# Design review: a nanobody against a clostridial NadR/Ttd14 AAA domain-containing protein

The starting design is a 112-residue nanobody that sits across helices and loops of this NadR/Ttd14 protein.

Target: MGGRRCQTVAHPITQHKFHALPGCRRGFLFFELQRFRKVQPKKRLKGGDLNLRIAITGTHGVGKTTLAQALSEKLGLPLISEQARLVAEEMGIKTCEELLRNPKLAREFQERVLEEQIKAQLAHPQGFVSDRCTLDCIAYWNLYLGDGFDAGRYFYKARLHAFRGLDAVVYVPPDVLSNSDGFRLSGNHAEVDACIRREVGLLRECSGERVLYLLEGVGPGERLAAVLEFVRSKNFLTGS

Starting binder: EVQLVESGGGLVQAGGSLRLSCVASGITIEFDLLAWYRQPPGNERDWVATIKLEYTVYADSVKGRFTVSRDNAKNTLYLQMNSLEPEDTATYYCWDDDYDIWGQGTLVTVSS

A model of the two together, with the target as the first chain:
Amino acid sequence: MGGRRCQTVAHPITQHKFHALPGCRRGFLFFELQRFRKVQPKKRLKGGDLNLRIAITGTHGVGKTTLAQALSEKLGLPLISEQARLVAEEMGIKTCEELLRNPKLAREFQERVLEEQIKAQLAHPQGFVSDRCTLDCIAYWNLYLGDGFDAGRYFYKARLHAFRGLDAVVYVPPDVLSNSDGFRLSGNHAEVDACIRREVGLLRECSGERVLYLLEGVGPGERLAAVLEFVRSKNFLTGS
Amino acid sequence: EVQLVESGGGLVQAGGSLRLSCVASGITIEFDLLAWYRQPPGNERDWVATIKLEYTVYADSVKGRFTVSRDNAKNTLYLQMNSLEPEDTATYYCWDDDYDIWGQGTLVTVSS
Repeated sequence: MGGRRCQTVAHPITQHKFHALPGCRRGFLFFELQRFRKVQPKKRLKGGDLNLRIAITGTHGVGKTTLAQALSEKLGLPLISEQARLVAEEMGIKTCEELLRNPKLAREFQERVLEEQIKAQLAHPQGFVSDRCTLDCIAYWNLYLGDGFDAGRYFYKARLHAFRGLDAVVYVPPDVLSNSDGFRLSGNHAEVDACIRREVGLLRECSGERVLYLLEGVGPGERLAAVLEFVRSKNFLTGS
Repeated sequence: EVQLVESGGGLVQAGGSLRLSCVASGITIEFDLLAWYRQPPGNERDWVATIKLEYTVYADSVKGRFTVSRDNAKNTLYLQMNSLEPEDTATYYCWDDDYDIWGQGTLVTVSS
């Protein structure tokens, strides 16, 4: 029952249909990416306040929550907790297997998770550290639902709120897997990771390399320092 | 020239209502993250509400009393403020995240 491949083609922003358009893969995606591009980099607020919206993305079990918590503390920014766990608790869903067995439940769950993630990000327009972002929602929709239901509409919405709603995204690779997160499947790391890598690749194409940091080759104990250095170097470069 | 211009502020009694407008020129705001902030006298600027596409979120202090909306045809952001309290007295600013621009503000004074 494994996951389907992640879709690489974005639907047009003005269309209600979310199916991929034939024969327009590279050109169509380019037009969609241009619509997602931020107009200009943000500046720090006067008085030294950090105005940064940064999200940590990656497959389950890679240590994102610990990194997000530490980063939130060091930057003095509010933390957006992983919404999937909160929504699962509210809906009484105990395991990912429940979602795999019931596509209608999985759709309702994933719609709720995306909505709550969007609302949480919008509630902190001045800055935040997020444990996952709307791009992670795409990977798990693909795992549970593939291209079923309104996948294209879901992916478009998720991409819009990441590509034009985040200043930076940190990708955590599955170099060292931690304990199961209790809700997500202990397997499927590679399938989810492949989808997340595709989505952050699209982000890089849309927003440039300066908004994406890949923590590849960085050991777990060095990740916080590496991300802090990335944040400092980005602020320095945008100030030049 | 890109700019945001607020209007609709004024003096109102507690329990009253006002609608603020923020007209954008030189840009199209339909897909932008837009927010209202307010700065009470002698205090820091506080977040009030955010709108992006169909999503709206509010600070707890105004939830249920204030409504943010956008009219794309008029390229205008609104803040409907109901059940106003003296603590709502502030200069209200609109902000467009995508362009990182602010309006000049409109003063709202709520008397007891």

Numbering is sequential along each chain, without an antibody scheme. CDR2 and framework Trp47 cover the target's Leu122, Ala123 and Pro125, while acidic CDR residues pair with target Lys42, Arg53, Lys157 and Arg164. All structures are computed, and every binding outcome is a prediction from them, not a measurement.

## 1. Tyr55 to Glu

The binder's Tyr55 becomes Glu, and predicted binding is severely impaired. The tyrosine lies against target Ile118, Leu122 and His161 and hydrogen-bonds to Lys157. This candidate cannot be placed reliably, but a carboxylate may be unwelcome on that partly hydrophobic surface. The start remains the baseline.

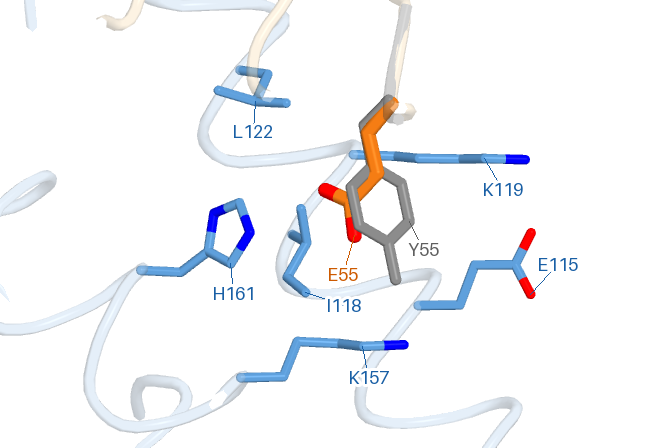
Tyr55 (gray) to Glu (orange), overlaid on the earlier pose, with target Ile118, Leu122 and Lys157 in blue. Only one of the repeated predictions is pictured each time, with dashes for its possible hydrogen bonds; only those that persist from model to model count as bonds in the text.

## 2. Asp100 to Asn

Changing binder Asp100 to Asn improves predicted binding. Where aspartate only brushes target Lys42 and Lys43, asparagine hydrogen-bonds to Arg44 and the Pro41 backbone. An amide can donate as well as accept hydrogen bonds, which probably suits this loop. This becomes the baseline.

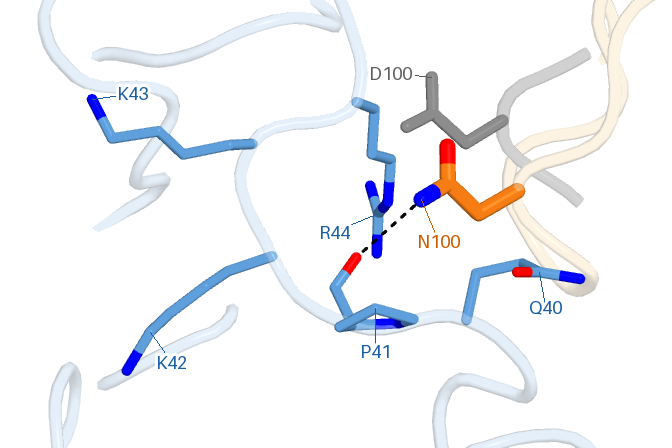
Asp100 to Asn beside target Pro41 and Arg44.

## 3. Leu33 to Phe

Mutating Leu33 to Phe makes the binder far less sticky in the model. Leucine touches target Leu122; the ring also reaches Arg53 and Pro125. However, binder Tyr55 loses target Leu122 and binder Trp95 loses target Gln126, suggesting that the bulk displaces neighbors. Leucine stays.

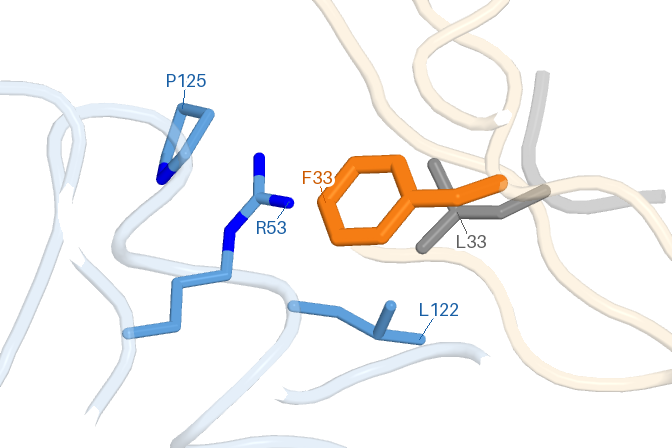
Leu33 to Phe with target Arg53, Leu122 and Pro125.

## 4. Phe31 to Asp, Lys52 to Leu, Asp97 to Arg

With these mutations, the binder is predicted to outbind the baseline. In a shifted pose, Asp31 meets target Phe36. Leu52 rests on target Leu122 and Arg164, removing a positive charge beside that arginine. Position 97 trades salt bridges with target Arg44 and Arg53 for one with Asp167, plus hydrogen bonds to Asn51 and the Pro125 backbone, perhaps offsetting the nearby like charges. No mutation can be credited alone; all three enter the baseline.

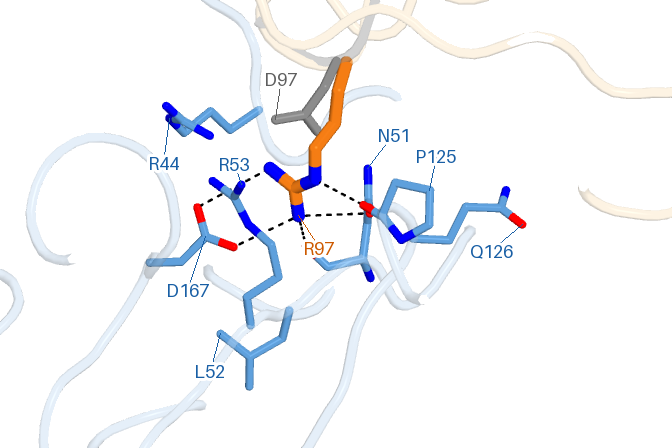
Asp97 to Arg, with the old binder overlaid on the new pose, near target Asn51, Arg53 and Asp167.

## 5. Leu52 to Tyr

The binder's Leu52 becomes Tyr, with no net effect on predicted binding. The ring keeps target Leu122 and exchanges Arg164 for His161, apparently an even trade. The baseline stands.

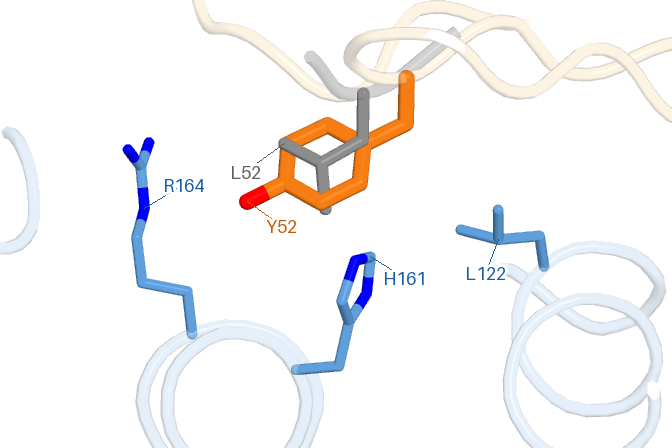
Leu52 to Tyr with target Leu122, His161 and Arg164.

## 6. Thr28 to Leu, Trp95 to Tyr, Asp98 to Glu

These changes leave computed binding about level. Tyr95 gives up tryptophan's contacts with target Asn51, Pro125 and Gln126. Glu98 preserves the salt bridge to target Arg164, and Leu28 adds a backbone hydrogen bond to target Lys38, possibly compensating. None is kept.

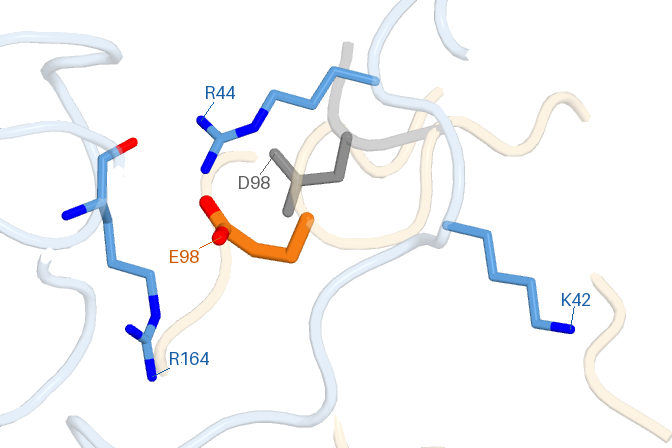
Asp98 to Glu with target Lys42, Arg44 and Arg164.

## 7. Asp31 to Glu, Ala35 to Lys, Asp98 to Trp

This combination greatly weakens the modelled grip and is dropped. Glu31 hydrogen-bonds to target Tyr156, Lys35 pairs with target Asp49, and Trp98 replaces the salt bridge to target Arg164 with packing. The binder shifts, and its Tyr37 leaves target Pro125 and Gln126. Fitting lysine into an alanine's space may contribute, though this is not isolated.

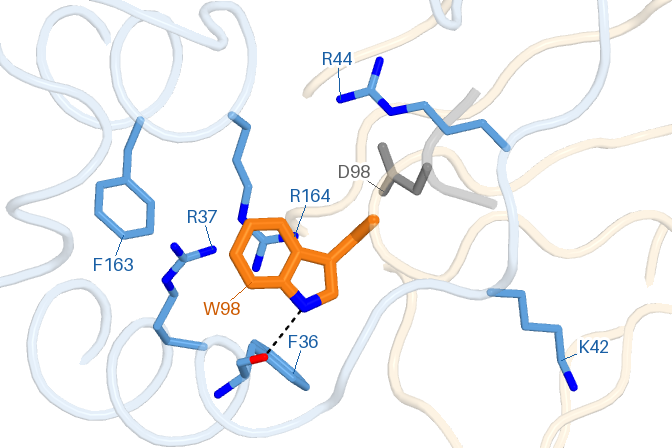
Asp98 to Trp with target Phe36 and Arg164.

## 8. Leu52 to Phe, Tyr99 to Leu, Asn100 to Val

So mutated, the binder is expected to match the baseline. Phe52 adds target Leu160 and His161, Leu99 reaches target Phe36, and Val100 meets target Arg44. The pose moves and binder Tyr37 loses packing, perhaps cancelling those gains. Nothing carries forward.

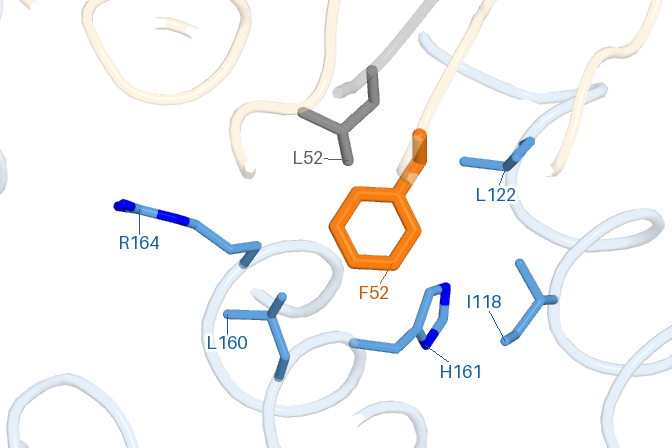
Leu52 to Phe with target Leu122, Leu160 and His161.

## 9. Asp32 to Gln, Asp98 to Trp, Ile101 to Trp

The binder takes these mutations with no net predicted effect. Salt bridges from both aspartates disappear, while Trp98 lies against target Phe36, Phe163 and Arg164, and Trp101 against target Lys42. Packing may substitute for charge pairing in the shifted pose. The baseline holds.

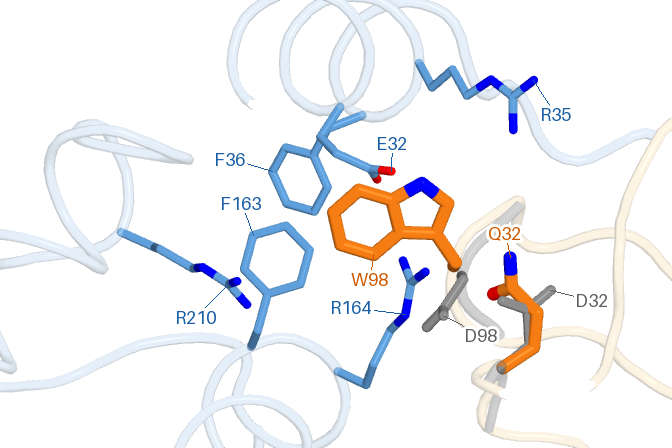
Asp98 to Trp and Asp32 to Gln, with the old binder overlaid on the new pose, near target Phe36, Phe163 and Arg164.

## 10. Asp32 to Gly, Thr50 to Trp, Val57 to Ile

These changes bring a steep decline in predicted binding and are discarded. Gly32 forfeits the salt bridge to target Lys42, while Ile57 stays on target Leu122. Trp50 abandons threonine's hydrogen bond to the Leu122 backbone and reaches target Arg53 and Pro125. Its bulk plausibly drives the accompanying pose shift.

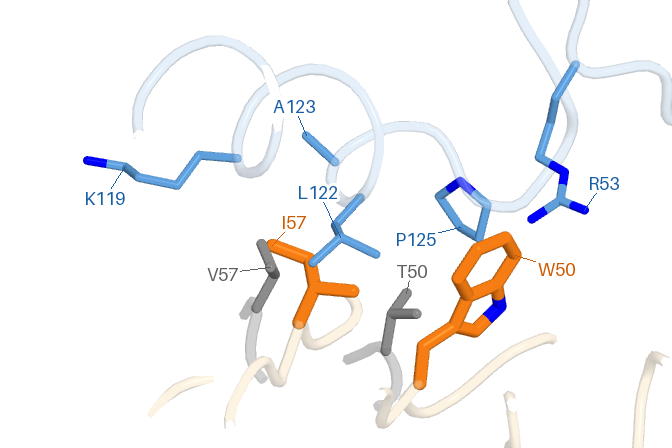
Val57 to Ile and Thr50 to Trp with target Arg53, Leu122 and Pro125.

## 11. Ile27 to Leu, Asp31 to Glu, Arg97 to Asn

This set leaves the modelled binder about as sticky as before. Leu27 makes no lasting contact. As the pose shifts, Asn97 loses the salt bridge to target Asp167 but hydrogen-bonds to Lys42 and Arg53, and Glu31 pairs with target Arg35. One polar network seems to replace another, and the baseline stays.

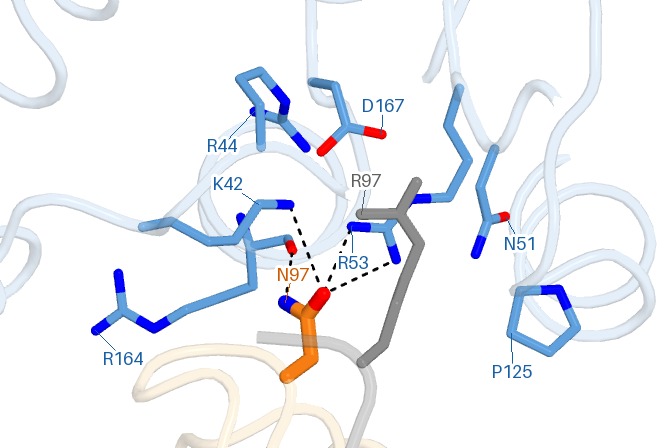
Arg97 to Asn with target Lys42, Arg53 and Asp167.

## 12. Leu52 to His, Tyr55 to Phe, Asn100 to Asp

With these in place, the binder is predicted to underperform the baseline. His52 retains leucine's partners, but Phe55 loses hydrogen bonds to target Glu115 and Lys157, and Asp100 only grazes target Lys46. Undoing candidate 2 is a plausible contributor. The set is dropped.

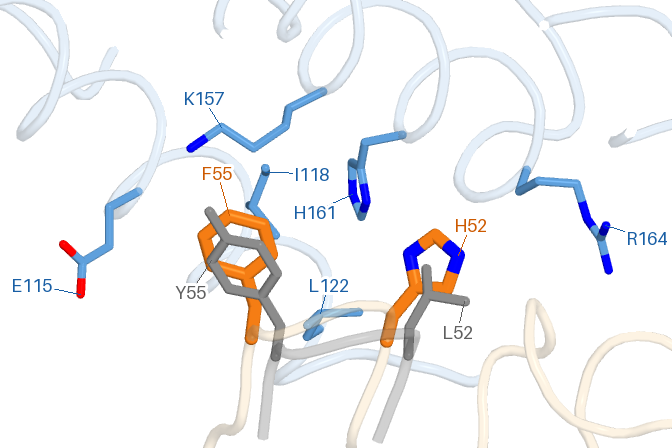
Tyr55 to Phe and Leu52 to His with target Glu115, Leu122 and Lys157.

## 13. Thr28 to Glu, Asp31 to Lys, Tyr99 to Phe

Predicted binding is essentially unaffected by these mutations. Lys31 keeps the backbone hydrogen bond to target Arg164, which may explain why reversing the charge is tolerated. Binder positions 28 and 99 remain peripheral. None is adopted.

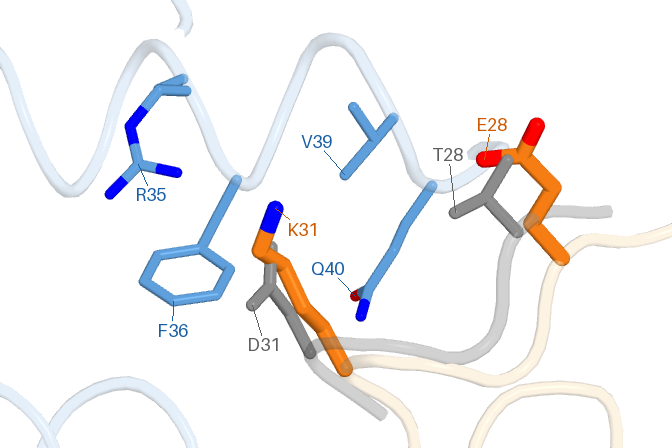
Asp31 to Lys and Thr28 to Glu with target Arg35 and Phe36.

## 14. Glu30 to Ser, Glu54 to Gly, Tyr55 to Gly

Trimming these side chains produces no clear change in computed binding. Neither glutamate has much contact to lose, but Gly55 surrenders tyrosine's extensive packing and its hydrogen bonds to target Glu115 and Lys157. The contacts do not readily explain this tolerance. The baseline remains.

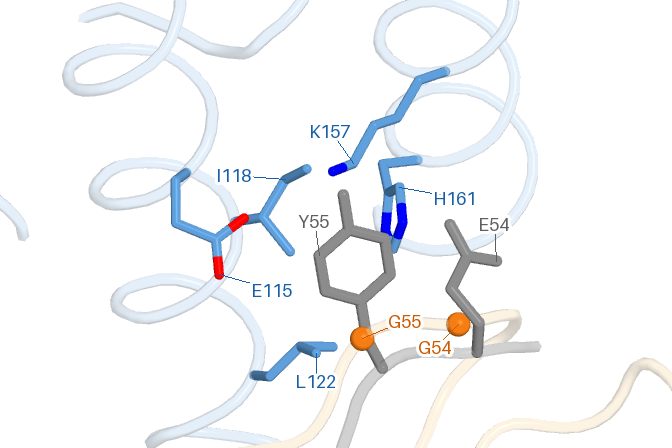
Tyr55 to Gly and Glu54 to Gly with target Glu115, Leu122 and Lys157.

## 15. Gly26 to Asp

Mutating Gly26 to Asp makes the binder neither more nor less sticky in the model. This CDR1 position has no lasting target contact in either form, and glycine stays.

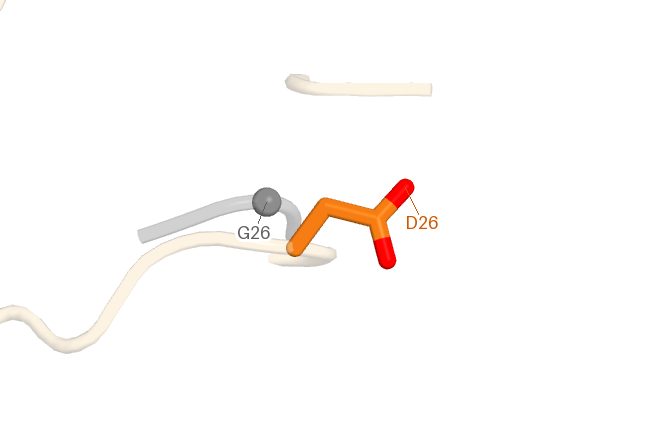
Gly26 to Asp, with no target residue near enough to draw.

## 16. Glu54 to Asp, Asp98 to Glu, Tyr99 to Ile

This candidate is expected to match the baseline. Asp54 stays clear of the target, and Glu98 loses the salt bridge to target Arg164. Ile99 may compensate by touching target Lys42 and forming a backbone hydrogen bond with Leu45. None is retained.

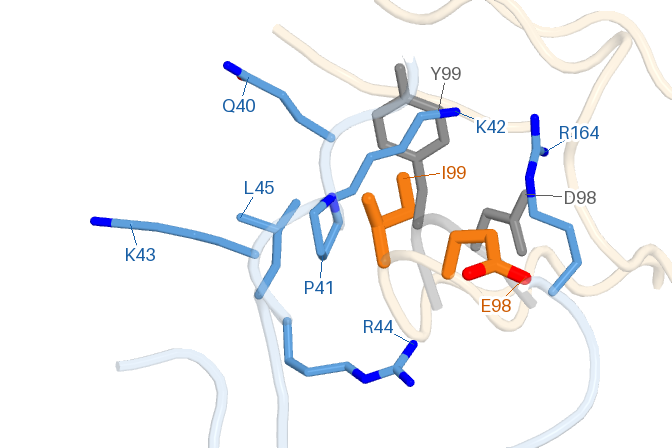
Tyr99 to Ile and Asp98 to Glu with target Lys42, Leu45 and Arg164.

## 17. Tyr55 to Phe

The binder's Tyr55 becomes Phe, with no net effect on predicted binding. The hydrogen bonds vanish, but the ring settles against target Lys157, Leu160 and His161. The hydroxyl looks dispensable, suggesting that candidate 12 suffers from its other mutations or their combination. Tyrosine stays.

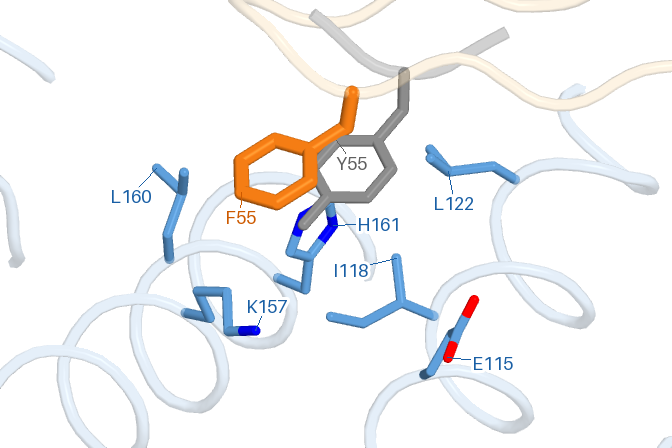
Tyr55 to Phe with target Lys157, Leu160 and His161.

## The best design

Candidate 4 is the best overall, carrying Phe31 to Asp, Lys52 to Leu, Asp97 to Arg and the earlier Asp100 to Asn. It is predicted to bind far better than the start, with a confidently modelled interface.

Final binder: EVQLVESGGGLVQAGGSLRLSCVASGITIEDDLLAWYRQPPGNERDWVATILLEYTVYADSVKGRFTVSRDNAKNTLYLQMNSLEPEDTATYYCWDRDYNIWGQGTLVTVSS

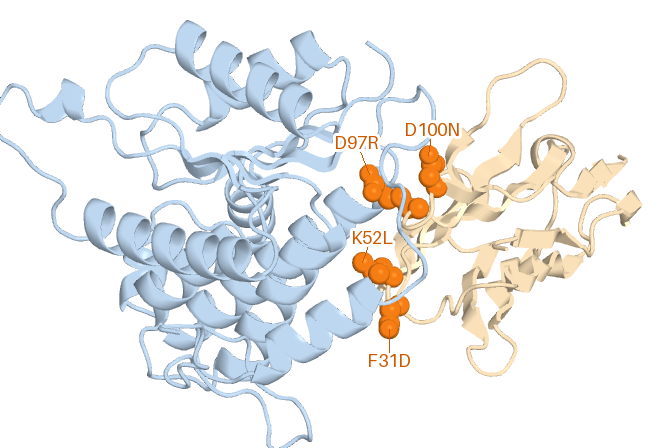
The final complex, with the target pale blue, the binder pale orange and mutated side chains as orange spheres.

## What this target wants

The predictions favor a close fit over target Leu122 to Gln126, with modest side chains at binder Leu33, Thr50 and Val57 and aromatics at Tyr37, Trp47 and Trp95. They disfavor added bulk here: Phe33 alone, and combinations containing Lys35 or Trp50, all fare much worse.

Around that center, they favor Asn over Asp at binder position 100, and Asp31, Leu52 and Arg97 as a group. Position 52 also accepts Tyr or Phe. Position 55 tolerates Phe, and even Gly alongside other mutations, but Glu is strongly disfavored in the starting design.

Although the target's rim is basic, the predictions do not simply reward acidic partners. Binder positions 31 and 97 accept varied polar residues, and 98 can use either an acid or aromatic packing. Extra contacts alone are no sign of better predicted binding, particularly when they disturb the central fit.